# Shaping a nanobody against a HAD-IB family phosphatase

A phenylalanine at the end of a helix, flanked by a glutamate and a second phenylalanine, marks the site on this Erysipelothrix HAD-IB family phosphatase. The binder is a 121-residue nanobody. All structures and binding effects described here come from computation rather than experiment.

Target sequence: MNVYDFDKTIYDGDCATDFFFFSIKRNPKLLLAIKKLPFSFLRFKMKTISRTTMKESLYQYVKHIDHLESEVNDFWREHNHKIKGWYQLQKDESDLIISASPEFLIRPICEELGVHWMASKLDTHSGLYDGNNCYGEHKVPRYREFFTDEMMDDFYSDSLSDTPLAKLAKKAYLVKGNEIREWPLPALLDNETIYD

Starting nanobody: QVQLVESGGGLVQAGDSLRLSCAASGLTISKYVMGWFRQAPGREREFVASIFGSSPNTYGTDSVKGRFAISRDNAKNTMYLQMNSLKPEDTAVYYCAAMRYLHSRDEFDYWGQGTQVTVSS

This is the structural model for those sequences.
């Protein structure tokens, strides 16, 4: 079984960012729900709040979207062309996508591709995460939910923050744009996780 | 219309073996994540095992992993749970479950009615 990150790996860009701008363009009043976002971003940079808490400030706009499922379907209709060609050529029905992006975005596109998925559990009524963001080392418990002792075949990601998950693959690859390289061997041998 | 029908339950003695079957209709088991769960009286339903694709099988606890084996026959559209070295603690109603795409152990979409397994000491 092959495992992939989504954003900047098999998708050209960041789907949460793309969805934000798509939603604001269609309803600019959603900006009112995130008036405190610049302050929360500064606090995150000053390390007084977590990345998760900063992202919850951003996701406050989501709870004000009427008919969210319909909006997401419209979004993917316009953005599904951003799934990278190299992935389209090698995708398999047994593939697993593990992403830090919210489930409400990841689920529809993965099901359209016909692949399995795991993503961050975001409550769209509150804009708050349920549990940990599916990021870095927190992807490991999600993978281990179904694969107790077994290794992946191939793993693909654009970020060394996924090194904990990459250590569970027979082969790991680092993706930059459309370029695919072997995962850096020093990162695989180090017990410390590097975060983006 | 999806239906999952468990069979092969019954009363056995500790140390015996039992094979459960889950016959599926309205879905193709090779395309689905298939799982076994169990619920003892007065307890919450717990995960036993899952199978999907060519991926390795998953088991809920180490004691189950050493004694139970999940398998499937795609031609018969049937999933199995081979239960060996049964203990009184294995007494429960056993449920077959399915989901189209693997995304959470706790969010299976389709459930059978269950089959009773009773292990006497």
């Amino acid at each position: 079984m092959n495992v992939y990150d989504f954003d900047k790996t098999i998708y050209d860009g960041d789907c949460a960012t793309d969805f934000f701008f798509f939603s604001i363009k269609r309803n600019p009043k959603l900006l009112l729900a995130i008036k405190k976002l610049p302050f929360s971003f500064l606090r995150f940079k000053m390390k007084t709040i977590s990345r998760t808490t900063m992202k919850e400030s951003l996701y406050q706009y989501v709870k004000h979207i009427d008919h969210l499922e319909s909006e997401v379907n419209d979004f993917w209709r316009e953005h599904n062309h951003k799934i990278k060609g190299w992935y389209q050529l090698q995708k398999d029905e047994s593939d697993l996508i593990i992403s830090a992006s919210p489930e409400f975005l990841i689920r529809p596109i993965c099901e359209e591709l016909g692949v399995h998925w795991m993503a961050s559990k975001l409550d769209t009524h509150s804009g708050l995460y349920d549990g940990n963001n599916c990021y870095g080392e927190h992807k490991v418990p999600r993978y281990r939910e179904f694969f107790t002792d077994e290794m992946m075949d191939d793993f693909y990601s654009d970020s060394l923050s996924d090194t904990p998950l990459a250590k569970l693959a027979k082969k790991a690859y680092l993706v930059k744009g459309n370029e695919i390289r072997e995962w850096p061997l020093p990162a695989l041998l180090d017990n410390e996780t590097i975060y983006d | 219309q999806v239906q999952l029908v468990e069979s092969g339950g019954g009363l056995v003695q500790a140390g015996d073996s039992l094979r459960l079957s889950c016959a599926a209709s309205g879905l193709t088991i090779s395309k689905y994540v298939m799982g076994w769960f169990r619920q003892a009286p007065g307890r919450e339903r717990e995960f036993v095992a899952s199978i999907f694709g060519s991926s390795p099988n998953t088991y809920g606890t180490d004691s189950v992993k050493g004694r139970f084996a999940i398998s499937r026959d795609n031609a018969k559209n049937t999933m199995y749970l081979q239960m060996n070295s049964l203990k009184p603690e294995d007494t429960a109603v056993y449920y077959c479950a399915a989901m189209r795409y693997l995304h959470s152990r706790d969010e299976f979409d389709y459930w059978g009615q269950g089959t009773q397994v009773t292990v006497s000491s």

Numbering runs sequentially along each chain rather than following an antibody scheme. In the starting model, the nanobody's Met99, Leu102, Arg105 and Phe108 in CDR3 gather around that phenylalanine, target Phe146, while binder residues 101 to 103 follow the target strand containing His116 and Trp117. Each candidate is built on the running best and compared with it.

## T58L + H103Y + S104F

This candidate is predicted to bind far more weakly. In the starting design, CDR2 Thr58 hydrogen-bonds to the backbone of target Phe146, CDR3 His103 rests against target Trp117, and neighboring Ser104 only grazes the surface. Leucine has no hydroxyl and the new rings may crowd CDR3, but the variant cannot be placed reliably enough to tell.

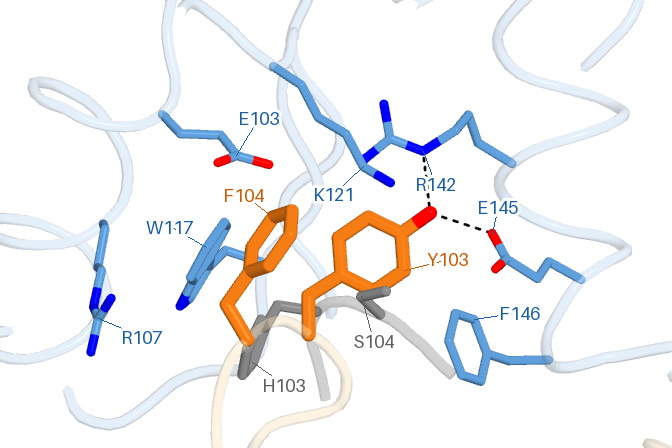
H103Y and S104F near target Trp117, Lys121 and Phe146, with old side chains gray, new ones orange and target residues blue. These views use one predicted model apiece and draw its polar contacts as dashes; the text follows the consensus of the predictions, so the two can differ.

## N57Y + R105I

The pair is predicted to bind more tightly and becomes the running best. CDR2 Asn57 has no lasting contact, whereas tyrosine reaches target Met1 and Ser94. In CDR3, isoleucine gives up arginine's hydrogen bond to the target Glu145 backbone but still lies against Glu145 and Phe146, suggesting that nonpolar contact suffices there. Binder Tyr59 also engages target Phe147 and Glu150, while Thr58 loses its hydrogen bond. The credit cannot be divided between the mutations.

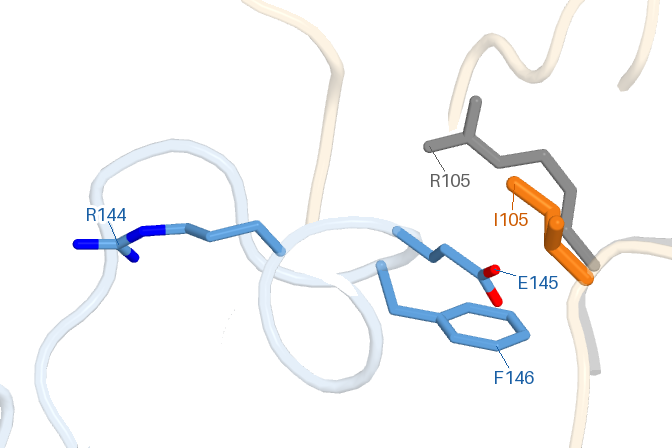
R105I beside target Arg144, Glu145 and Phe146.

## F52W + Y57F + L102K

A much weaker interaction is predicted, with no dependable binding geometry. CDR2 Phe52 contacts target Met1, His116 and Phe147, and tryptophan demands more room there. Position 57 loses its hydroxyl. Lysine brings a charge to where CDR3 Leu102 meets the rings of target His116, Phe146 and Phe147, which is plausibly costly.

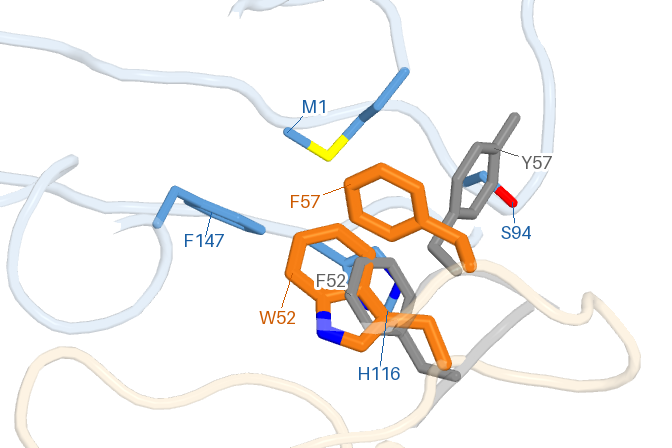
F52W and Y57F, laid onto the earlier design's pose, near target Met1, Ser94, His116 and Phe147.

## S55I + M99N + H103L

These mutations are predicted to be strongly deleterious. In the running best, CDR2 Ser55 has no stable contact and CDR3 Met99 only brushes target Phe146. His103 has the clearest role, lying against target Trp117, where leucine cannot reproduce a flat ring. The variant's placement is too uncertain to confirm this as the cause.

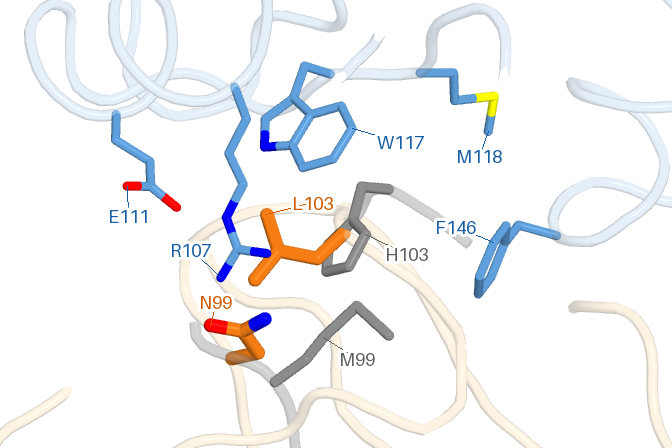
H103L and M99N with target Trp117, Met118 and Phe146.

## S50W + F52L

Predicted binding tightens, and both CDR2 mutations are carried forward. Ser50 hardly reaches target Phe146, but tryptophan lies against both Phe146 and Phe147 and hydrogen-bonds to the Phe146 backbone. An indole suits such a spot because it combines a broad aromatic face with a hydrogen-bond donor.

Leu52 keeps only the contact with target His116, while binder Tyr57 shifts toward Phe147 and Glu150, and Tyr59 toward Glu145. Tryptophan is the likelier source of the gain, although it is not tested alone.

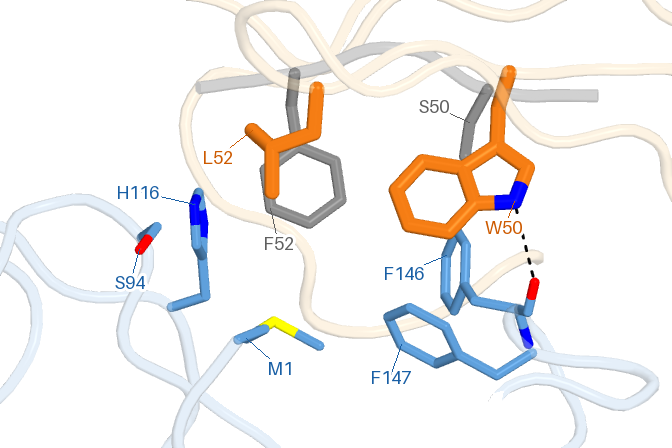
F52L and S50W near target His116, Phe146 and Phe147.

## L52F + S54D + T58I

This set in CDR2 is predicted to be beneficial and becomes the running best. The restored Phe52 extends beyond target His116 to Glu93 and Ser94. Position 54 has no persistent contact before or after, and Ile58, like threonine, only skims the loop around target Thr148.

Elsewhere, binder Tyr59 gains a hydrogen bond to the target Arg144 backbone and framework Lys65 gains a salt bridge to Glu150, although CDR3 sheds some contact with His116 and Phe147. Part of the benefit may therefore come from a change in seating.

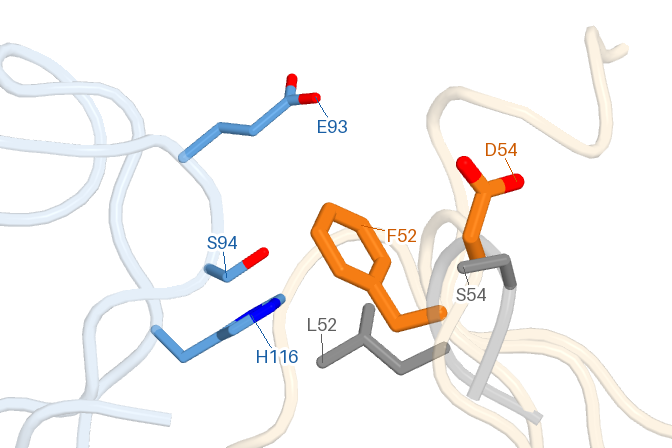
L52F and S54D near target Glu93, Ser94 and His116.

## Y101F + L102Y + E107L

Binding is predicted to be far weaker with these CDR3 mutations, and no trustworthy complex emerges. Phenylalanine lacks the hydroxyl with which Tyr101 can bond to the target Glu111 backbone. Tyrosine may overfill Leu102's place between target His116 and Phe146. Leucine cannot maintain Glu107's salt bridge to target Lys121, though it removes a like charge near Glu103.

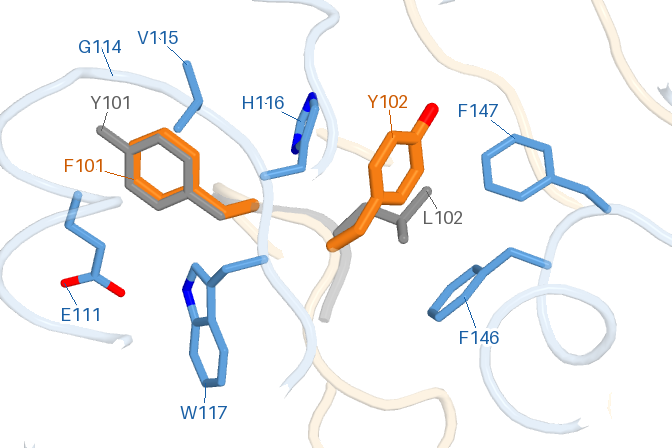
Y101F and L102Y among target Glu111, His116, Trp117 and Phe146.

## F52W + S104Q + F108T

The candidate is predicted to bind much more weakly. Tryptophan again enlarges position 52 beside target Glu93, Ser94 and His116. In CDR3, glutamine lengthens Ser104, now hydrogen-bonded to target Lys121, and threonine removes the Phe108 ring that touches target Phe146. Without a reliable model of the complex, each remains a suspect.

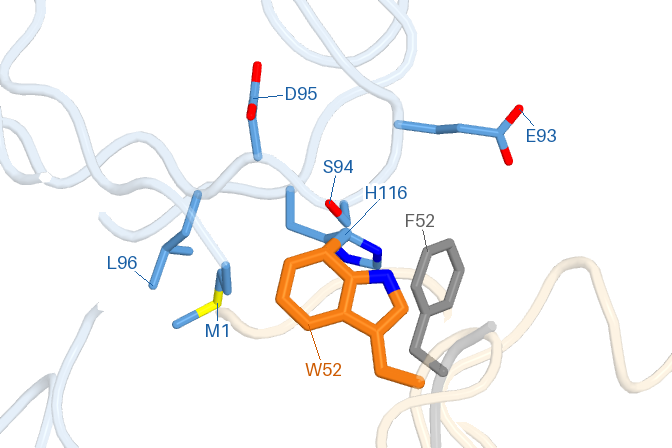
F52W beside target Glu93, Ser94, Leu96 and His116.

## Y101D + I105V

The predicted effect is strongly deleterious, leaving the binding orientation unresolved. Tyr101 spreads across target Glu111, Gly114 and Val115; aspartate removes that ring and could repel Glu111. Valine is a milder change, trimming the Ile105 side chain that covers target Glu145 and Phe146.

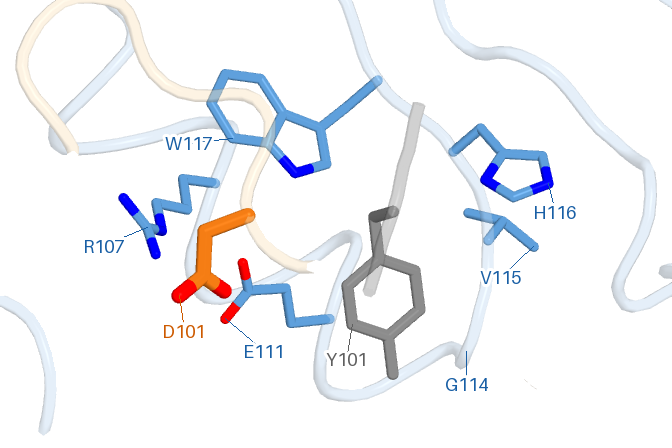
Y101D, laid onto the earlier design's pose, near target Glu111, Gly114 and Val115.

## F52R + Y101F

This pair is predicted to bind more weakly. Arg52 hydrogen-bonds to target His116 and the Ser94 backbone, and trades contact with Glu93 for Met1. Phe101 preserves tyrosine's packing but loses the bond to the target Glu111 backbone. Farther away, the Tyr59 bond to target Arg144 and the Lys65 bridge to Glu150 disappear. New hydrogen bonds at one position need not repay losses across the interface.

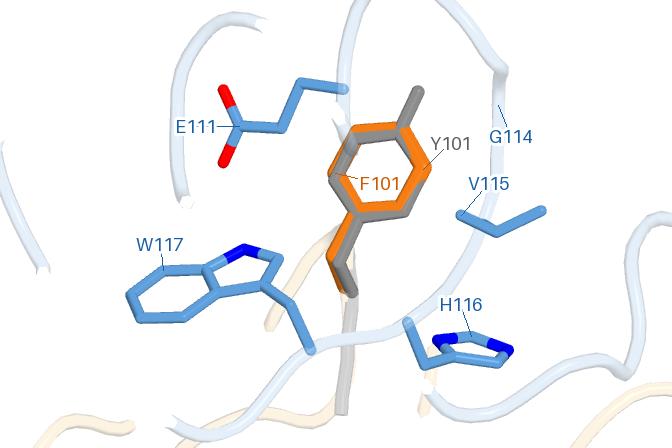
Y101F against target Glu111, Gly114 and Val115.

## Y59T + Y101T

Far weaker binding is predicted. CDR2 Tyr59 spans target Glu145, Phe146 and Thr148 and bonds to the Arg144 backbone, whereas threonine reaches only Phe146. Thr101 likewise retains only target Val115. Backbone hydrogen bonds from binder Gly60 and Ile105 also vanish. Threonine has a hydroxyl but apparently lacks the reach and surface to substitute for these tyrosines.

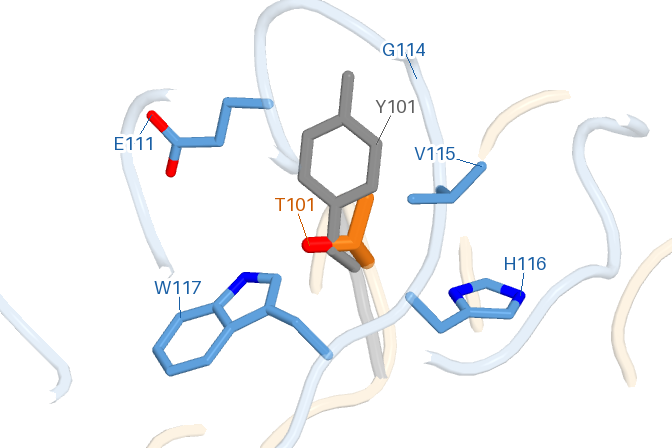
Y101T near target Glu111, Gly114 and Val115.

## W50E + L102W + S104A

These mutations are predicted to weaken binding greatly, and the nanobody finds no well-defined placement. Glutamate replaces the indole against target Phe146 and Phe147 with a negative charge beside an already acidic stretch. Tryptophan may be too bulky for position 102, and alanine cannot keep Ser104's hydrogen bond to target Lys121.

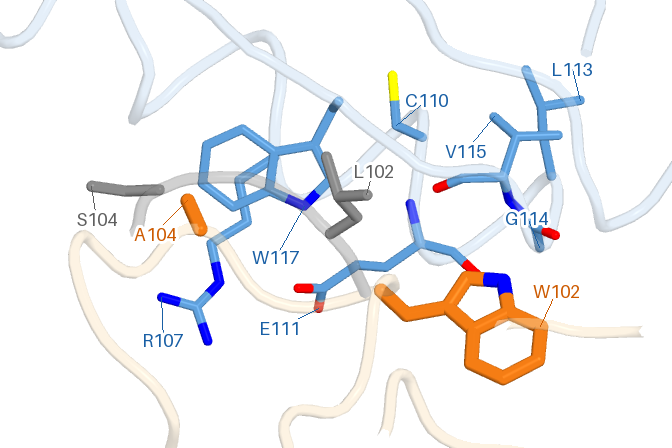
L102W and S104A, laid onto the earlier design's pose, with target Glu111, Val115 and Trp117.

## L102V + S104M

The combination is predicted to be highly deleterious. Val102 keeps leucine's contacts with target His116 and Phe146, along with its backbone hydrogen bonds. Met104, however, loses the bond to target Lys121 and makes only glancing contacts. Binder Tyr59, Gly60 and Lys65 also lose interactions around target Arg144 and Thr148. The changes point toward position 104 without clearing valine.

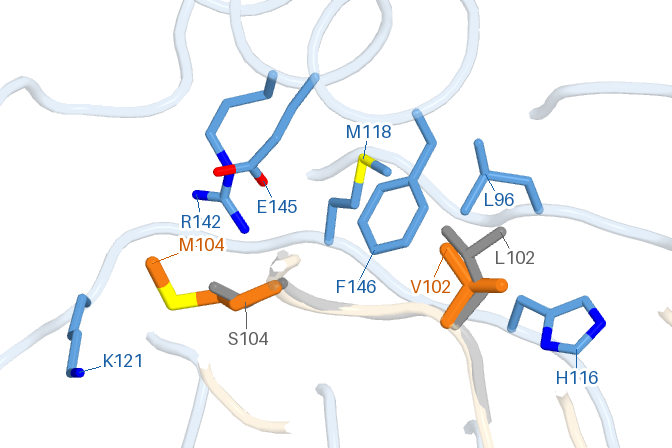
L102V and S104M near target His116, Lys121 and Phe146.

## V33T + I58N

This candidate is predicted to bind far more weakly. CDR1 position 33 merely brushes target His116 before and after, as position 58 does Thr148, so direct contacts do not explain the result. The effect may be indirect: binder Phe52 loses target Glu93, and Tyr59 loses both Phe146 and its bond to Arg144.

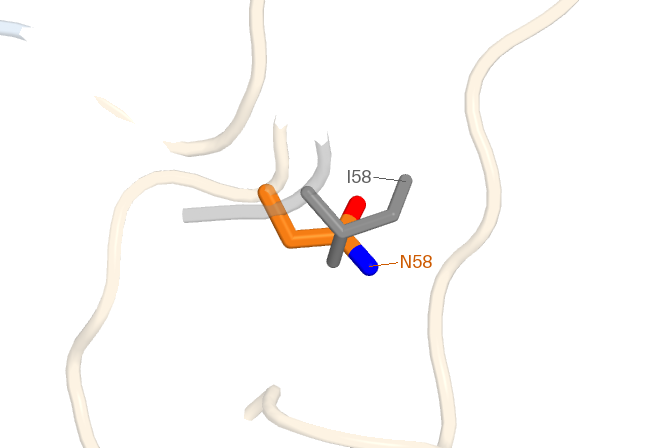
I58N, with no target residue close enough to be drawn.

## F52I + L102N

Predicted binding falls sharply, with no credible arrangement of the complex. Isoleucine removes the ring that spans target Glu93, Ser94 and His116. Asparagine is close to leucine in size, but its polar amide probably suits the space beside target Phe146 poorly.

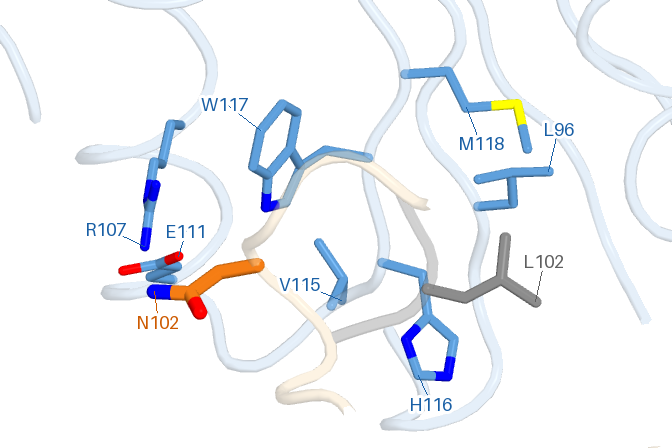
L102N, laid onto the earlier design's pose, near target His116, Trp117 and Met118.

## What the predictions favor

The overall best carries S50W + S54D + N57Y + T58I + R105I, with Phe52 restored. It is predicted to bind far more tightly than the starting nanobody, through a confidently modelled interface.

Final nanobody: QVQLVESGGGLVQAGDSLRLSCAASGLTISKYVMGWFRQAPGREREFVAWIFGDSPYIYGTDSVKGRFAISRDNAKNTMYLQMNSLKPEDTAVYYCAAMRYLHSIDEFDYWGQGTQVTVSS

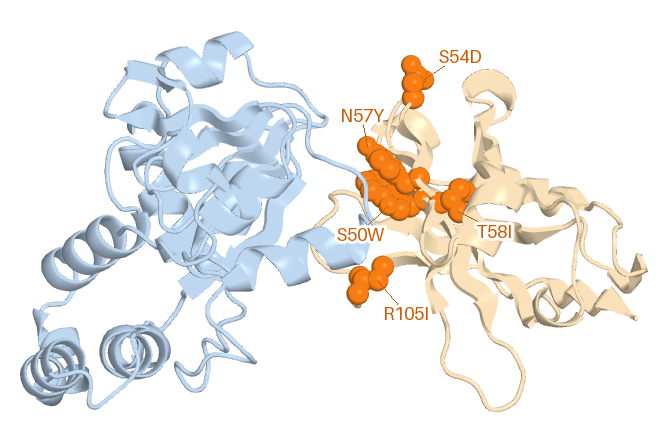
The final complex, with the target pale blue, the binder pale orange and side chains that differ from the start shown as orange spheres.

The predictions favor an aromatic and aliphatic collar around target Phe146, formed by binder Phe47, Trp50, Tyr59, Met99, Leu102, Ile105 and Phe108. Trp50 and Tyr59 also bond to the target backbone, and Tyr57 covers target Phe147. Along the target strand, they favor tyrosine at binder position 101, leucine at 102 and histidine at 103, with Phe52 meeting target His116 from CDR2.

Polar contacts secure the edges: binder Ser104 and Glu107 engage target Lys121, and Lys65 pairs with target Asp149 and Glu150. The changes to avoid appear to be charge or extra bulk at 102, tryptophan at 52, shortened side chains at 59 and 101, and loss of the serine at 104. Because every mutation is tested in combination, these remain inferences about individual positions.